Client: An exposed stretch of beta strand mixes greasy side chains, charges and backbone groups that water already satisfies. How does a helical binder compete for such a surface? My target is the Rieske (2Fe-2S) protein from Leucobacter allii.

Target sequence: MSGGIDIGAWQDFPDRTLVRVEVGGMELGVCRWGERIYAFRNACPHEGAPLCAGFLQKKLTAETSIARGAPDVALTVSEDEPVVLCPWHRWEFQLEDGAAAAPGFRMRTYRVRREADRVVLSLGRK

Starting minibinder, 88 residues: NKEKYIEKQIDEIIADSKERAKILLKDAKKEGLPVVKFYESLAEMLKKQIEDVFERAGLTKEEAKSFLEKVDKKIEALIEELEEEIKQ

This is the structural model for those sequences.
Amino acid sequence: MSGGIDIGAWQDFPDRTLVRVEVGGMELGVCRWGERIYAFRNACPHEGAPLCAGFLQKKLTAETSIARGAPDVALTVSEDEPVVLCPWHRWEFQLEDGAAAAPGFRMRTYRVRREADRVVLSLGRK
Amino acid sequence: NKEKYIEKQIDEIIADSKERAKILLKDAKKEGLPVVKFYESLAEMLKKQIEDVFERAGLTKEEAKSFLEKVDKKIEALIEELEEEIKQ
């Protein structure tokens, strides 16, 4: 039931842009992907790199495809699945849930939403 | 200068793709599937990204051509490196 933390106006978060925000002494990254908005801890779970200094990209996946009846693995770009790449080692983390392509690692994410023209972060972040 | 900027962009694209591809290839190795299309798709993606850099930088056709041989060699080297990694 706890209220959220107002972290700024919607226009303070340009589309497809990593914005660094400080909340209660903690650095977070916030970014939009169209009408979606995401928040994550500004620390890569691998070695602590500042994720906001990284890059927004689209998720890459390896998918089995069948050409002429024989399966093969192909690289695919997922247009609507944004990821952030760590600036030090280029590890990618999904903005939706923090999942990494590298097993055993997860970026810490927080719930964030638009309320009218404000951006509100959910309490209990960690 | 423009040449150094272009070379830096190329190197960053290659480095980003290398680390992401290594993780994806480990999964394909576990499944025992062929990865010929993976390497082909990777090369196509890299060339497209690099050609976009040329276009945004306003390179003439001749300027872009002077980079193409270097780009092809870097992509070939990346693929060879990835192939060696998967063999181990």
């Amino acid at each position: 039931m706890s209220g959220g933390i107002d972290i700024g106006a919607w226009q303070d978060f340009p589309d497809r842009t990593l914005v660094r925000v400080e909340v209660g002494g903690m650095e977070l990254g916030v970014c939009r992907w169209g009408e979606r908005i995401y928040a994550f801890r500004n620390a890569c779970p691998h070695e602590g790199a500042p994720l906001c200094a990284g890059f927004l990209q689209k998720k890459l996946t390896a998918e089995t495809s069948i050409a002429r009846g024989a399966p093969d693995v192909a690289l695919t770009v997922s247009e609507d699945e944004p990821v952030v790449l760590c600036p030090w080692h280029r590890w990618e983390f999904q903005l939706e849930d923090g999942a990494a392509a590298a097993p055993g690692f997860r970026m810490r994410t927080y719930r964030v939403r638009r309320e009218a023209d404000r951006v509100v972060l959910s309490l209990g972040r960690k | 200068n423009k040449e150094k900027y272009i070379e830096k962009q190329i190197d960053e694209i290659i480095a980003d793709s290398k680390e992401r591809a290594k993780i994806l290839l480990k999964d394909a190795k576990k499944e025992g599937l062929p990865v010929v299309k993976f390497y082909e798709s990777l090369a196509e993606m890299l060339k497209k990204q690099i050609e976009d850099v040329f276009e945004r930088a306003g390179l003439t056709k001749e300027e872009a051509k002077s980079f193409l041989e270097k780009v092809d060699k870097k992509i070939e080297a990346l693929i060879e490196e990835l192939e060696e990694e998967i063999k181990q």

Consultant: It has to cover nonpolar surface while replacing the hydrogen bonds it takes from water. Every structure and binding effect here comes from computed models of the complex, with nothing measured.

Client: What does K37N, in the binder's second helix, do?

Consultant: Predicted binding is reduced. A long, positive side chain becomes a short amide less suited to a helix. Neither the start nor the mutant can be placed reliably on the target, so contacts cannot explain the loss.

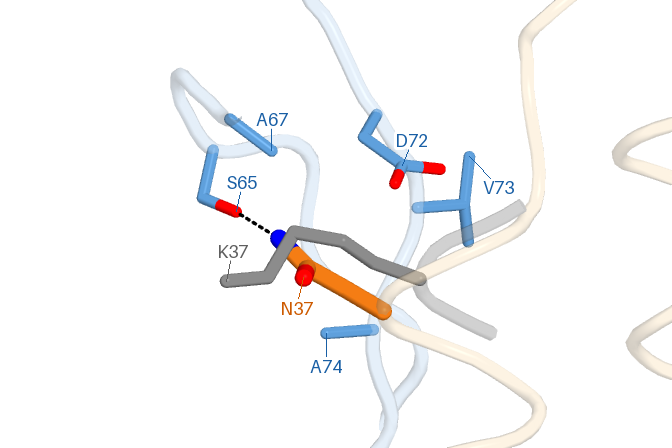
K37N near target S65, D72 and A74, with the old side chain gray, the new one orange and target residues blue. Here and below, any dashes link polar atoms that lie close in one sampled model; the text follows the consensus of the predictions, so the two can differ.

Client: And L24D, in the first helix?

Consultant: It is a poorer predicted binder than the start. A carboxylate may be costly where leucine offers nonpolar surface, but the binding geometry remains uncertain.

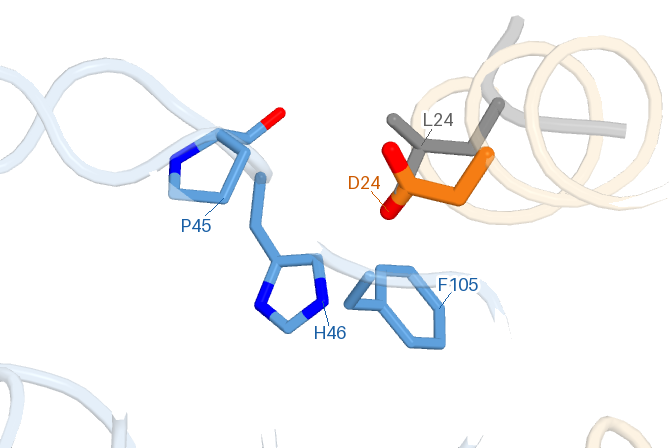
L24D with target P45, H46 and F105, the old binder overlaid on the new pose.

Client: What about F38N, in the second helix?

Consultant: Predicted binding is about the same, so the start remains the working design. An aromatic ring gives way to a small amide, with no dependable pose for either.

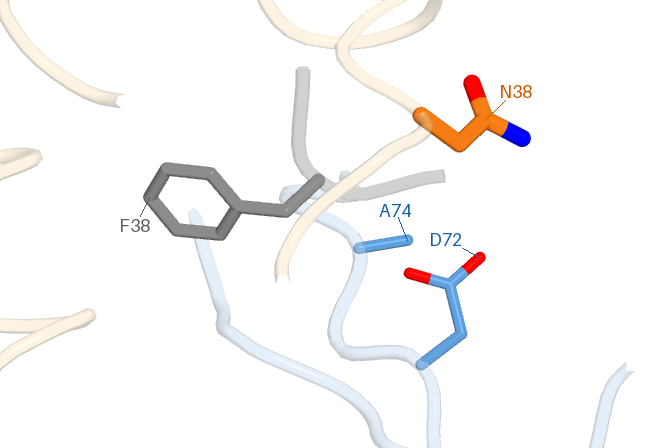
F38N with target D72 and A74, the old binder overlaid on the new pose.

Client: And F38Y?

Consultant: This one reduces predicted binding. The models are too uncertain to say why adding a hydroxyl costs more than removing the ring.

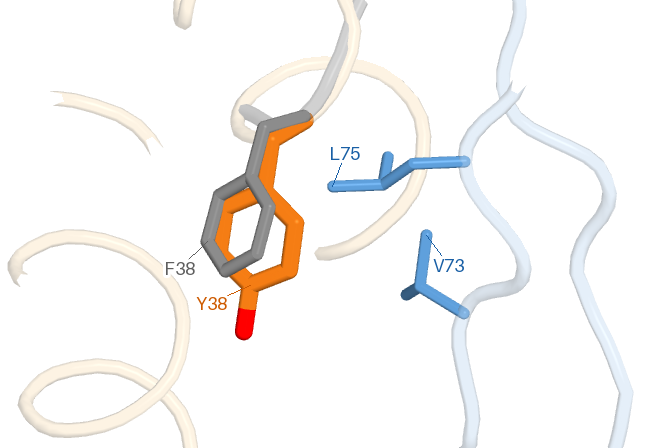
F38Y with target V73 and L75, the old binder overlaid on the new pose.

Client: How does L24Q fare?

Consultant: It is a poorer predicted binder than the start, again without a trustworthy placement. Glutamine is neutral, so the shared problem with aspartate may be the loss of leucine's hydrophobic character.

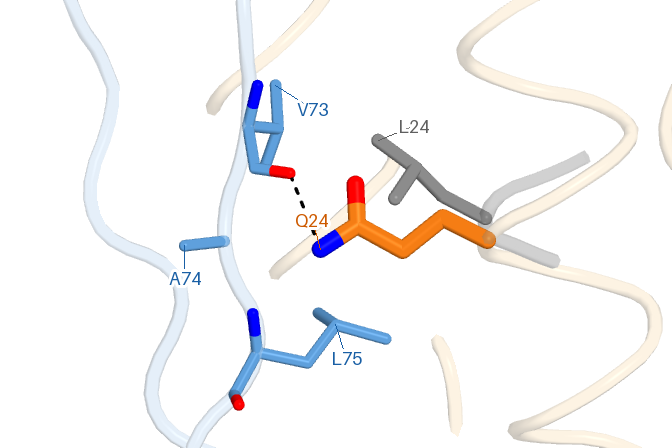
L24Q with target V73, A74 and L75, the old binder overlaid on the new pose.

Client: What about P34F, in the loop between those helices?

Consultant: Predicted binding is reduced. Proline restricts the backbone and may help shape the turn, though no reliable contacts support that inference.

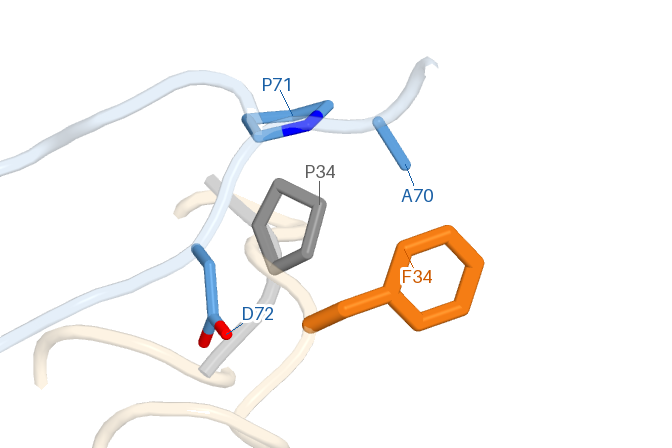
P34F beside target A70, P71 and D72.

Client: And M45V, in the second helix?

Consultant: The mutant is a better predicted binder and becomes the working design. The complex now has a credible arrangement, with binder V45 against target L60, L75, T76 and V77. Compact valine plausibly fits this largely nonpolar patch better than long, flexible methionine.

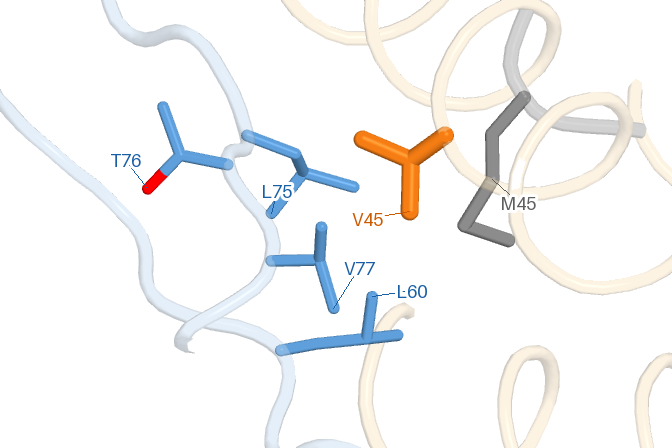
M45V with target L60, L75, T76 and V77.

Client: What does R56I do, further along that helix?

Consultant: It reduces predicted binding relative to the M45V design. Binder R56 lies against target R16, so isoleucine would remove a close pairing of positive charges, yet the mutant has no well-defined pose. Arginine's packing or its role within the binder may outweigh the repulsion.

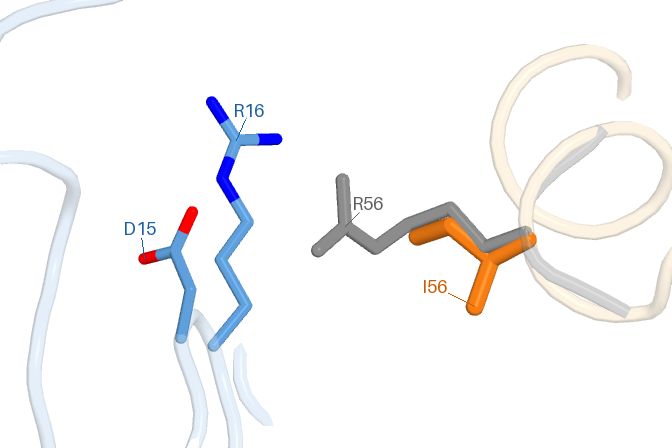
R56I with target D15 and R16, the mutant overlaid on the earlier pose.

Client: And S41F, in the same helix?

Consultant: Predicted binding is greatly reduced. Binder S41 nestles against target A74 and L75 and hydrogen-bonds to the L75 backbone. Phenylalanine cannot make that bond and is probably too large for the space, and the mutant no longer docks convincingly.

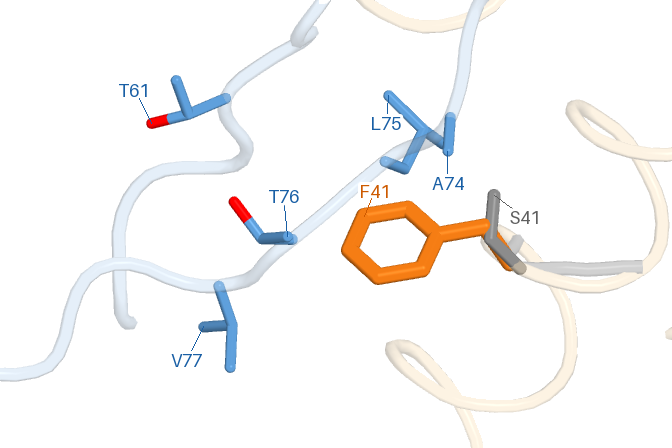
S41F with target A74, L75 and T76, the mutant overlaid on the earlier pose.

Client: What about D16I, in the first helix?

Consultant: Predicted binding is essentially unchanged, and the change is not kept. Aspartate contacts target L85, while isoleucine also reaches Q57. Elsewhere, binder R20 gains a hydrogen bond to the target's L60 backbone, and binder D52 a salt bridge to target K58. These additions bring no clear advantage.

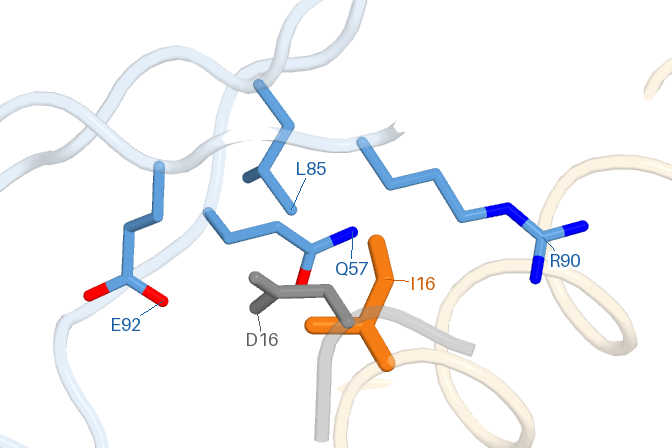
D16I with target Q57, L85, R90 and E92.

Client: And I13R, a turn earlier?

Consultant: Predicted binding is improved, so I13R joins M45V. Both side chains only graze target Q57, which explains little. Elsewhere, binder R20, I23 and L24 gain contacts with target K59, A101 and L60, respectively. Binder E12 loses its salt bridge to target R90, P34 its backbone hydrogen bond to target V73, and K37 its packing against target D72. The benefit may come from a shift in how the binder sits.

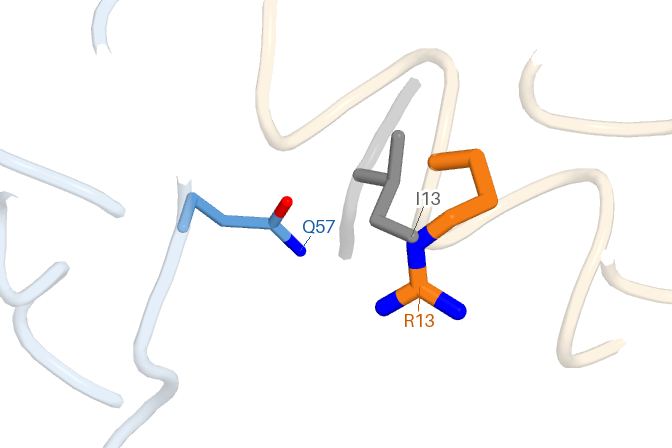
I13R beside target Q57.

Client: What does D16N do on that background?

Consultant: It gives a better predicted binder and is carried forward. Here binder D16 hydrogen-bonds to target Q57, touches L85 and forms a salt bridge with R90. Asparagine lies against both F55 and L85 and hydrogen-bonds to R90. Binder A28, P34 and V35 gain contacts around target D72 and V73, while binder R20 loses those with target K59 and E92.

A neutral amide may suit this partly greasy spot while retaining the hydrogen bonding that isoleucine lacks, although the two changes are made on different backgrounds.

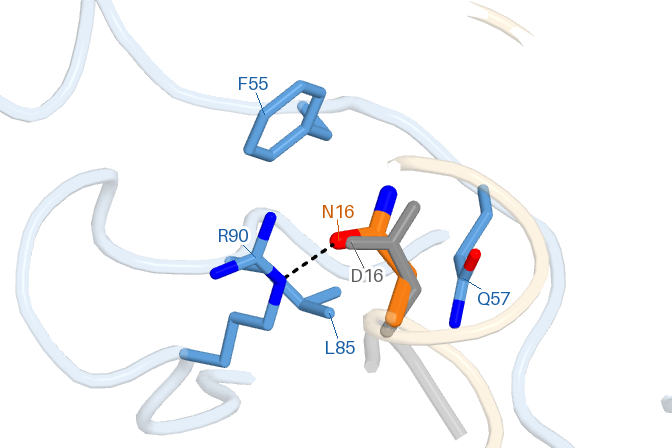
D16N with target F55, Q57, L85 and R90.

Client: How about L24Y?

Consultant: That is a far poorer predicted binder. In the working design, L24 rests on target L60, T61 and A62, whereas tyrosine leaves the placement uncertain. Taken with aspartate and glutamine, this suggests a need for a nonpolar side chain of moderate size.

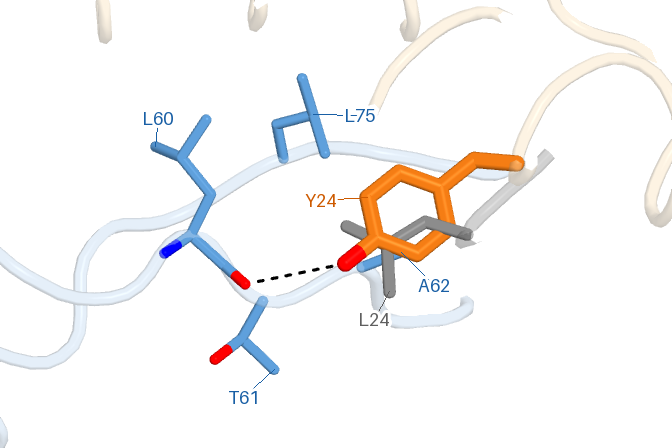
L24Y with target L60, T61, A62 and L75.

Client: What does K37N do in the present working design?

Consultant: Predicted binding is sharply reduced. Lysine hydrogen-bonds to target S65 and lies along D72 and A74. Asparagine keeps the packing and backbone bond with D72 and adds another hydrogen bond there, but misses S65 and A74. Despite some new packing elsewhere, binder N16 loses its bond to target R90, and binder L24 loses target L60 and T61. Lysine's reach may help seat the binder, and its better fit to a helix could matter in both backgrounds.

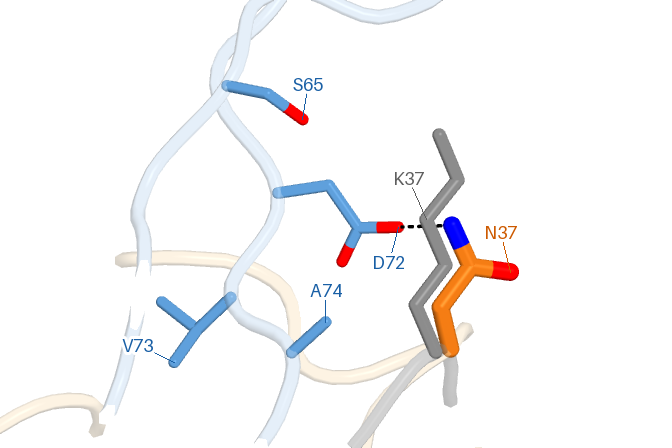
K37N with target S65, D72, V73 and A74.

Client: And L42N, in the second helix?

Consultant: This mutant is a much poorer predicted binder. Leucine meets target L75, and with asparagine no reliable pose remains. An amide is probably a poor partner for that leucine, and it may also disturb packing between the binder's helices.

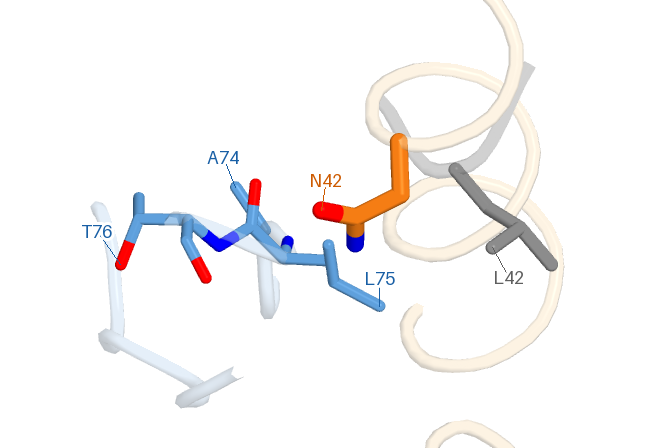
L42N with target A74, L75 and T76, the mutant overlaid on the earlier pose.

Client: What about V35L, at the start of that helix?

Consultant: Predicted binding is greatly improved, making this the working design. Binder V35 hydrogen-bonds through its backbone to target D72, yet leucine has no persistent target contact.

Elsewhere, binder N16 gains a backbone hydrogen bond with target Q57, R20 regains its salt bridge to target E92, and L33 meets target T64. Binder R20 loses its bond to the target's L60 backbone, and target V73 loses packing from binder A28 and its backbone bond with P34. Leucine may act indirectly, by adjusting the loop and helix packing.

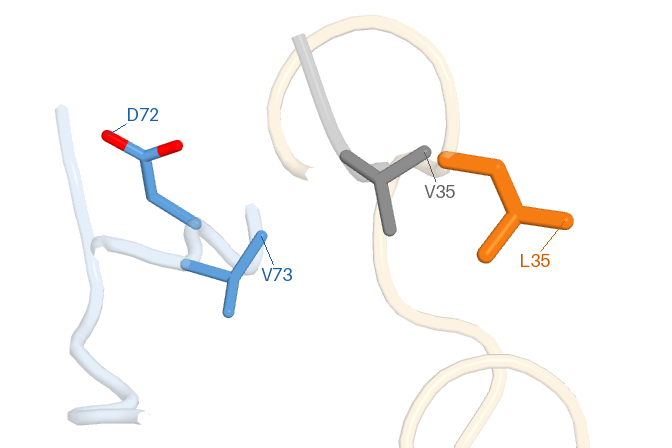
V35L with target D72 and V73.

Client: And S17Y, in the first helix?

Consultant: Predicted binding stays about level, so serine is retained. Serine only brushes target L60, while tyrosine contacts Q57, L60 and V77 and hydrogen-bonds to the K58 backbone. Binder Q49 also reaches target V77. The contacts do not explain why this brings no gain.

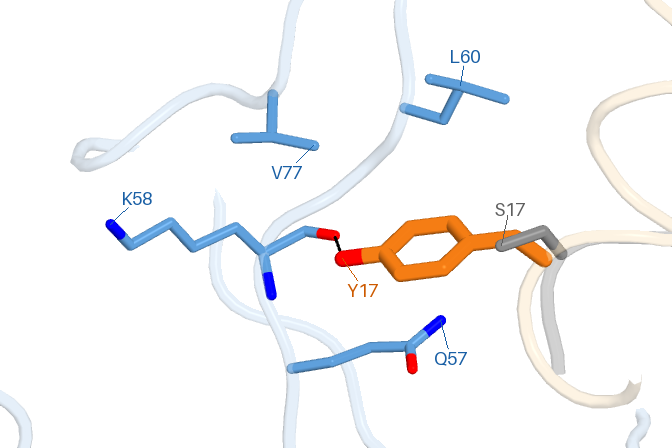
S17Y with target Q57, K58, L60 and V77.

Client: Which design comes out best overall?

Consultant: The one carrying I13R, D16N, V35L and M45V. It is a far better predicted binder than the start, with a confidently modelled interface.

Its sequence: NKEKYIEKQIDERIANSKERAKILLKDAKKEGLPLVKFYESLAEVLKKQIEDVFERAGLTKEEAKSFLEKVDKKIEALIEELEEEIKQ

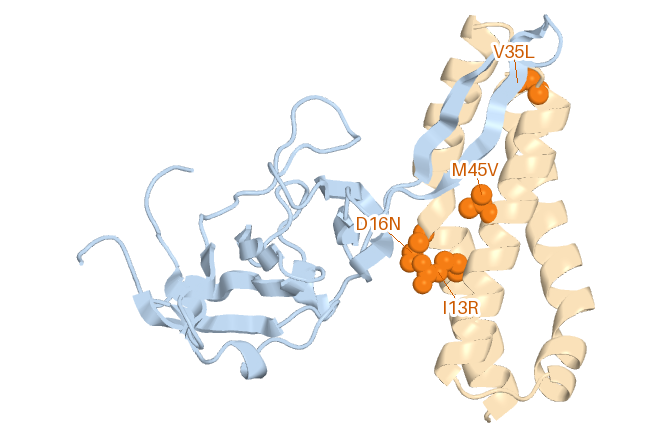
The whole final complex, with the target pale blue, the binder pale orange and the side chains changed by I13R, D16N, V35L and M45V as orange spheres.

Client: So what does this target want from a binder?

Consultant: The predictions favor nonpolar cover for its exposed strands. Binder F38, L42 and a compact V45 gather around target L75, while a small S41 bonds to that residue's backbone. Binder L24 covers target L60 to A62, and the loop's L33 and P34 rest around target V73.

Beside that patch, they favor polar partners: a neutral amide at binder 16 against target F55, L85 and R90, and binder R20 paired with target E92. They also favor R13 and L35 in the binder, apparently indirectly, and lysine over asparagine at 37, although none of these is a main contact in the final complex.

The models argue against bulk at binder 41, polar replacements at 24 or 42, and trading the loop proline for phenylalanine. They also caution against assuming that extra contacts, or removing a like-charge pair, will improve predicted binding.